Antibody Fv swaps against a Bacillus LexA DNA-binding domain protein

The target is a LexA repressor DNA-binding domain-containing protein from Bacillus.

Target sequence: MRKITERQFETLQVIENYINEKGFAPTYRELMNMLGLTSPSTVKGLLDALKRKEYVTWEAGSPRTLKVIK

Starting Fv, numbered sequentially along each chain: VH: QVQLVQSGGGVVQPRRSLRLSCAASGFTFSGYSMHWVRQAPGKGLEWVAVIFLGGNNKYYADSVKGRFTVSRDNSKNTLYLQMNSLRAEDTSVYYCARGLVVDGTVSEYAGNLDTWGQGTLVTVSS VL: QPVLTQPPSASGSPGQRVTISCSGSSSISGRAYVNWYQQLPGTAPKLLIYSNNKRPSGVPDRFSGSKSGTSASLAISGLQSEDEAVYYCAAAGGILSARIVFGGGTKLTVL

The predicted pose of the binder on its target:
Amino acid sequence: MRKITERQFETLQVIENYINEKGFAPTYRELMNMLGLTSPSTVKGLLDALKRKEYVTWEAGSPRTLKVIK
Amino acid sequence: QVQLVQSGGGVVQPRRSLRLSCAASGFTFSGYSMHWVRQAPGKGLEWVAVIFLGGNNKYYADSVKGRFTVSRDNSKNTLYLQMNSLRAEDTSVYYCARGLVVDGTVSEYAGNLDTWGQGTLVTVSS
Amino acid sequence: QPVLTQPPSASGSPGQRVTISCSGSSSISGRAYVNWYQQLPGTAPKLLIYSNNKRPSGVPDRFSGSKSGTSASLAISGLQSEDEAVYYCAAAGGILSARIVFGGGTKLTVL
Repeated sequence: MRKITERQFETLQVIENYINEKGFAPTYRELMNMLGLTSPSTVKGLLDALKRKEYVTWEAGSPRTLKVIK
Repeated sequence: QVQLVQSGGGVVQPRRSLRLSCAASGFTFSGYSMHWVRQAPGKGLEWVAVIFLGGNNKYYADSVKGRFTVSRDNSKNTLYLQMNSLRAEDTSVYYCARGLVVDGTVSEYAGNLDTWGQGTLVTVSS
Repeated sequence: QPVLTQPPSASGSPGQRVTISCSGSSSISGRAYVNWYQQLPGTAPKLLIYSNNKRPSGVPDRFSGSKSGTSASLAISGLQSEDEAVYYCAAAGGILSARIVFGGGTKLTVL
């Protein structure tokens, strides 16, 4: 199912805006701060859910490889 | 019952400031994006601003960017619009509205505004 | 910024079927969902149609939406005097955009 929550949509926006502005992907910590969250595990949970829905991808073990699938 | 009750409007001189409030009830306020939409007298709807769940992620129409600030206090279930450097063209009825993510792909978010406040008139007049 | 174009006015007699069009500029394209809002005189807008063709609870089934390519349409069958209102289409301002773009509105007169 491709439906997403408001928080999941916000997460995609923040990632895309960061990449457009900086030219590289945010870290988990940067994403956490931009979303106003206090836990890296919450960010990981959001990203894992979005990956299962095929909205994001990244290369395991490679920093700053997070991408939004359009 | 989902409800948005607005306050804070009025008549104000150009270059002055005004803060609008929108009190929410009947739903988990912190789980929704919130929007401001305005309508000049006799004119159509103009989207003004959105603020996402935690209050850190905000976007503005170009016509108000740098002058208006949207904010929310999730502990008080209240949405705010701080309007600075007001101009005659800001004269409008201001509506707050609750947003929902549309069903579909990420490219298809339309800001499903399913509940609206009653509107607050702001008149900027010298 | 994308533009949604609506006719400024439409009219019909009680019992008739009326359609209101909404055309997008290039950035609104066939990928975007279109919402419709009804604004009765002196009131706040009300969500009438969402996700192109879905009705919220409480909206009669004589209101229907459709979308083909870059054009969307609101149809009102069995027109009634209380349908006299301004109707706005709306869509996102682009891919992953949080902005909402409204059409200029169509004033529907019931004759």

Nothing here is measured in a lab: every structure and every effect is a computed prediction.

The first mutant pairs heavy-chain H:F52→N with light-chain L:L96→I. The predicted verdict is a large loss. In the starting design, H:F52 rests against target F9, E10 and Q13 (target residues carry no prefix), and L:L96 against F9, L12 and E16. The mutant cannot be placed reliably. Losing an aromatic ring and reshaping the leucine may both weaken the packing around F9.

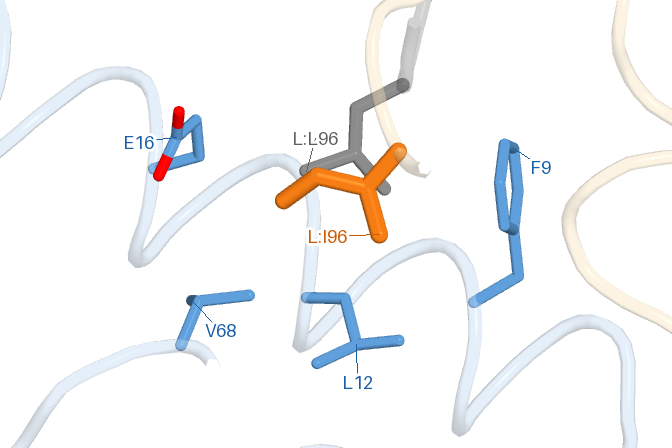
L:L96→I near target F9, L12, E16 and V68, with the old side chain gray, the new one orange and target residues blue. Here and below, any dashes link polar atoms that lie close in one sampled model; some don't hold up in repeat predictions, and the text doesn't count them.

In the mutant with H:F52→E, H:V106→F and L:S97→R, the predicted hold on the target is far weaker. No dependable binding geometry emerges. Glutamate would put a negative charge near E10, phenylalanine may crowd the spot where H:V106 meets L12 and Y55, and arginine adds bulk where serine only grazes F9 and Q13.

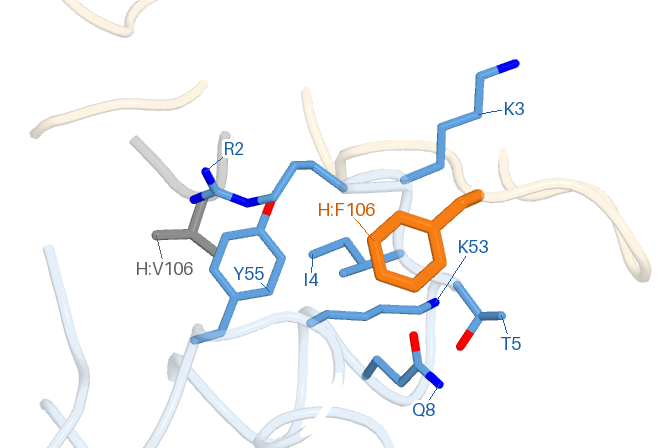
H:V106→F laid onto the earlier pose, near target K3, I4, Q8 and Y55.

Computed against the best design so far, still the starting Fv, H:S107→D is about flat for binding. Neither serine nor aspartate keeps a contact with the target, which may explain why the charge matters little. Neighboring H:V106 gains packing on I4, but the swap is not kept.

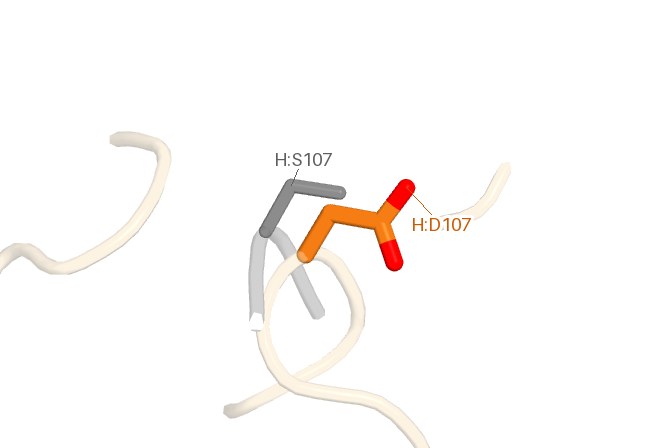
H:S107→D, with no target residue close enough to draw.

Here H:V106→I is examined. Predicted binding is essentially unaffected. Valine lies against L12 and Y55; isoleucine, one carbon larger, keeps Y55 and trades L12 for M1 and K70. The trade appears even, and the starting design stays.

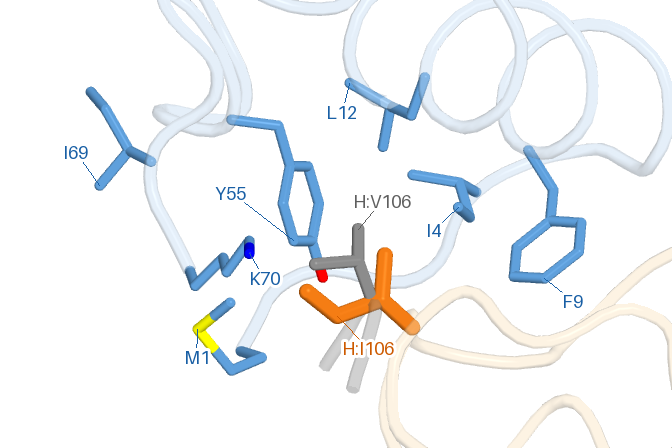
H:V106→I among target M1, L12, Y55 and K70.

For H:N56→R, the predicted verdict is neutral. Both residues hydrogen-bond to the backbone of N33 and lie against G36, so the longer, charged side chain seems to do the same job. It is not kept.

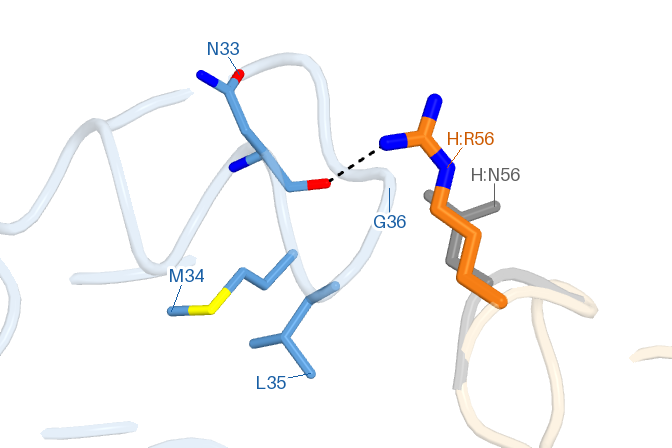
H:N56→R beside target N33, M34, L35 and G36.

With H:G31→D, H:V101→F and H:V106→I, the modelled hold on the target is stronger. H:F101 loses valine's backbone hydrogen bond to E6, but its ring covers T5 as well as E6 and F9. H:I106 meets M1, F9, Y55 and K70, while H:D31, like the glycine, only brushes E6. Elsewhere, H:N57 gains a hydrogen bond to E10, H:G104 pairs backbones with I4, and L:R31 reaches M1; H:L53 leaves R7 and L:L96 leaves E16. Since H:V106→I alone is neutral, the broad ring is a plausible contributor, though it is not tested separately. This becomes the best design so far.

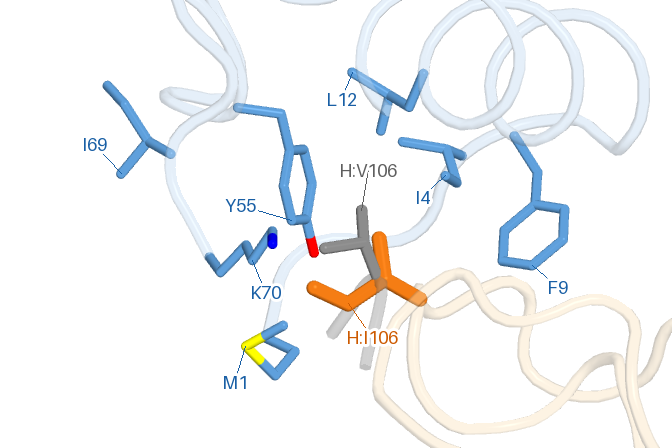
H:V106→I with target M1, F9, Y55 and K70.

Against this new design, H:F101→V with L:S97→F is computed to be strongly negative for binding. The ring over T5, E6 and F9 is gone, a bulky group replaces a serine at the edge of Q13, and no trustworthy complex results. Earlier designs dock with H:V101, so crowding by L:F97 may be part of the cause.

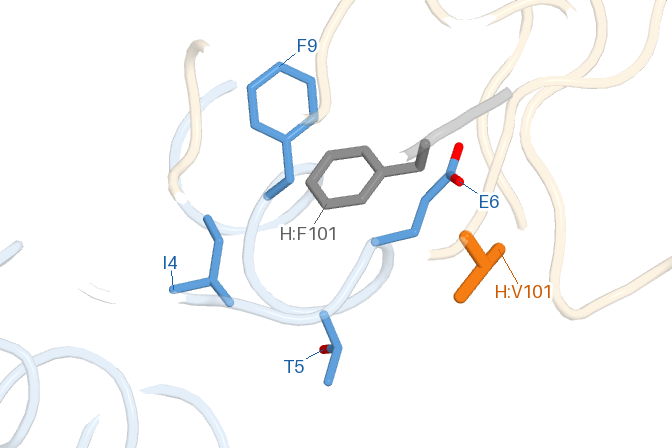
H:F101→V near target I4, T5, E6 and F9.

Here H:F101→H, H:I106→L and L:S97→V are examined together. Predicted binding is diminished. The more polar histidine hydrogen-bonds to E6 but gives up T5 and F9. Leucine keeps F9 and finds L12 while losing M1, Y55 and K70, and L:V97 still only skims Q13. New hydrogen bonds form elsewhere, to M34, Y55 and Q13, but apparently do not offset the lost packing and the broken bonds from H:N57 to Q13 and H:Y59 to N17.

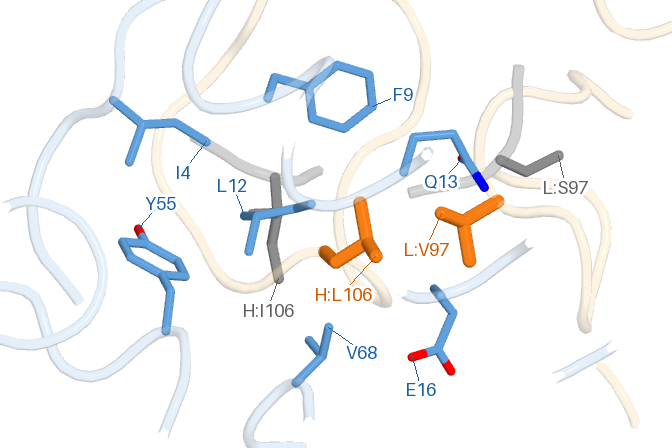
H:I106→L and L:S97→V near target F9, L12, Q13 and Y55.

For L:A98→V, the predicted verdict is a loss. Alanine hardly reaches Q13, whereas valine presses on both F9 and Q13. Meanwhile H:F52 loses its packing on Q13, H:N57 its hydrogen bond to Q13, and H:Y59 its bond to N17. The branched side chain seems to win contact at the heavy chain's expense.

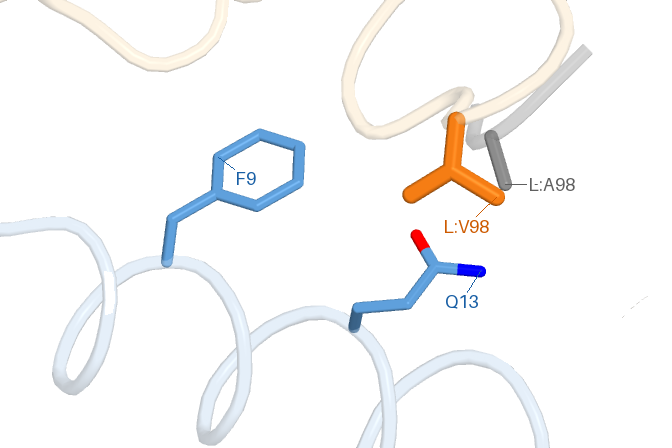
L:A98→V beside target F9 and Q13.

In the mutant with H:F52→L, H:L53→V and L:I95→E, the expected hold on the target is far weaker. The heavy-chain swaps shrink side chains that cover E10, Q13 and E6, and the light-chain swap puts a charge near K70. Thinner packing on the target helix could be responsible, but the pose is too uncertain to tell.

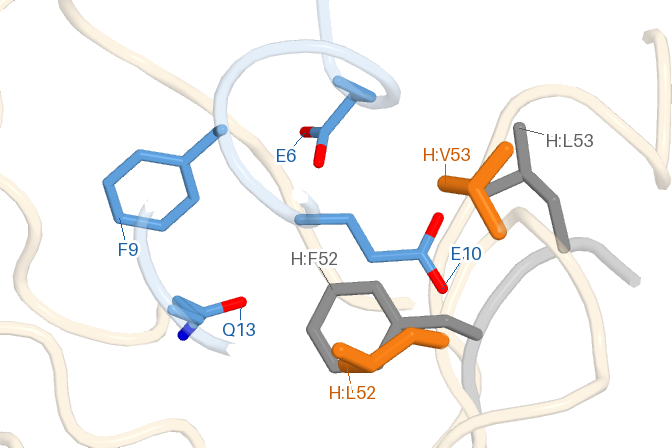
H:F52→L and H:L53→V near target E6, F9, E10 and Q13.

Computed against the best design so far, the combination of H:N57→K, H:I106→Y and H:Y109→H is strongly negative for binding. It has no reliable placement. Lysine may suit the charge of E10 yet fail to reproduce asparagine's hydrogen bonds to both E10 and Q13. Tyrosine may be too large for the isoleucine site by F9 and Y55, and histidine offers less surface where H:Y109 meets E6 and F9.

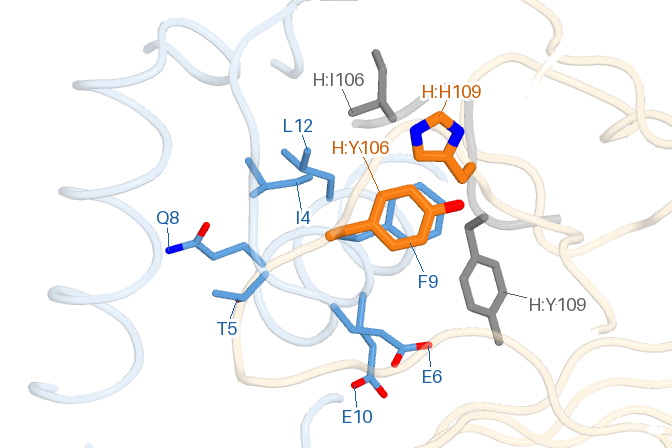
H:I106→Y and H:Y109→H laid onto the earlier pose, near target I4, E6, F9 and L12.

Here H:F52→Y and H:N56→R are examined. Predicted binding is enhanced. Tyrosine keeps the ring against E10 and Q13 and adds a hydrogen bond to Q13. H:N56 only grazes M34, L35 and G36 in this background, whereas arginine hydrogen-bonds to N33, including its backbone, and rests on G36. The earlier neutral result for H:N56→R points toward the tyrosine, but arginine now restores contacts, so either may help. Both swaps carry forward.

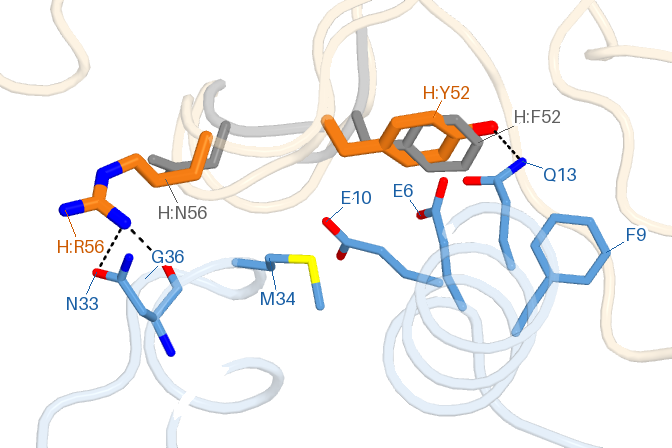
H:F52→Y and H:N56→R with target E10, Q13, N33 and G36.

For H:E108→Y, the predicted verdict is a gain. Neither residue touches the target consistently. Elsewhere H:Y52 picks up E6, and H:N57 loses packing on E10 and V14. These contacts do not explain the result; an effect on loop shape or overall charge is possible. The swap joins the best design so far.

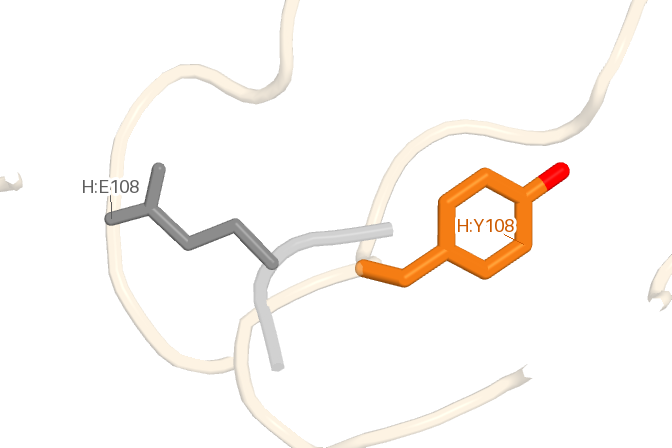
H:E108→Y with the old binder laid onto the new pose and no target residue close enough to draw.

With H:S33→G, H:L53→D and H:R56→L, the modelled hold on the target is far weaker. No credible pose remains. Glycine lacks the hydroxyl of a serine that hydrogen-bonds to E6, aspartate brings a like charge to that same glutamate, and leucine's side chain cannot bond to the N33 backbone. Any of these could contribute.

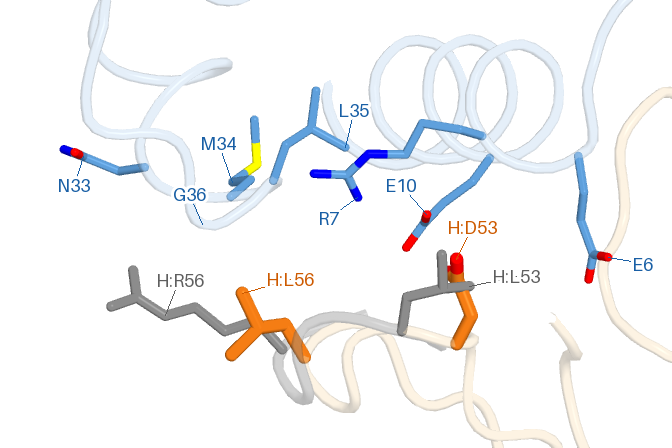
H:R56→L and H:L53→D near target E6, R7, N33 and G36.

Computed against the best design so far, H:S107→D with H:Y109→F is roughly flat for binding. H:D107, like serine, just brushes M1, and H:F109 loses tyrosine's steady contact with F9. H:D103 gains packing on K3 while H:Y52 loses it on Q13. These shifts may cancel, and neither swap is kept.

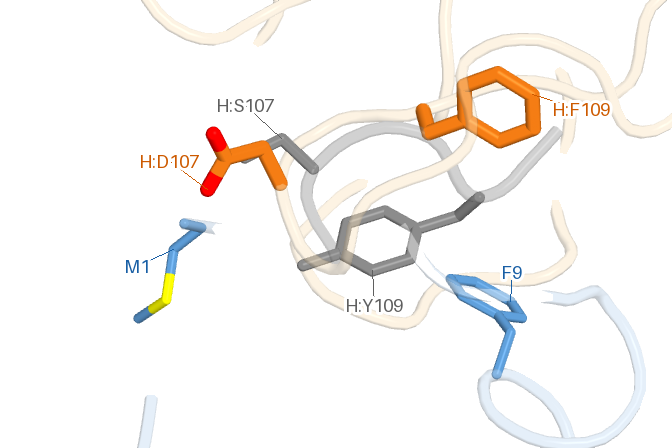
H:Y109→F and H:S107→D near target M1 and F9.

The best design overall carries H:G31→D, H:F52→Y, H:N56→R, H:V101→F, H:V106→I and H:E108→Y. It is predicted to be far better than the start, with moderate confidence in its interface.

Final sequence: VH: QVQLVQSGGGVVQPRRSLRLSCAASGFTFSDYSMHWVRQAPGKGLEWVAVIYLGGRNKYYADSVKGRFTVSRDNSKNTLYLQMNSLRAEDTSVYYCARGLFVDGTISYYAGNLDTWGQGTLVTVSS VL: QPVLTQPPSASGSPGQRVTISCSGSSSISGRAYVNWYQQLPGTAPKLLIYSNNKRPSGVPDRFSGSKSGTSASLAISGLQSEDEAVYYCAAAGGILSARIVFGGGTKLTVL

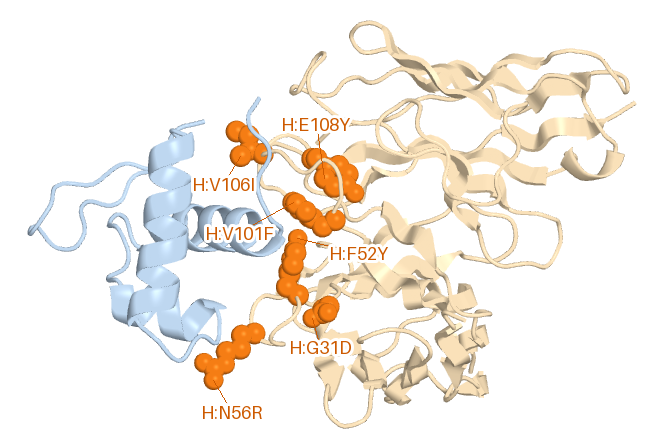
The whole final complex, with the target pale blue, the binder pale orange and side chains that differ from the start as orange spheres.

The predictions favor a binder that covers the target helix around E6, F9, E10 and Q13 with aromatic rings at H:52 and H:101, flanked by leucines at H:53 and L:96. They also favor keeping its polar partners: H:S33 for E6, H:N57 for E10 and Q13, H:Y52 for Q13, and H:Y59 for N17, with H:R56 reaching the N33 backbone nearby. At the target's N-terminus, H:D103 forms a salt bridge with K3 and H:G104 pairs with the I4 backbone, while a medium, branched side chain at H:106 lies against Y55. Tyrosine is preferred to glutamate at H:108, apparently indirectly.

The predictions disfavor enlarging L:A98 to valine. Less certainly, since these swaps occur only in combinations, they argue against removing the ring at H:52, placing aromatics at H:106, enlarging L:S97, or putting acidic side chains at H:52 or H:53, beside target E6 and E10.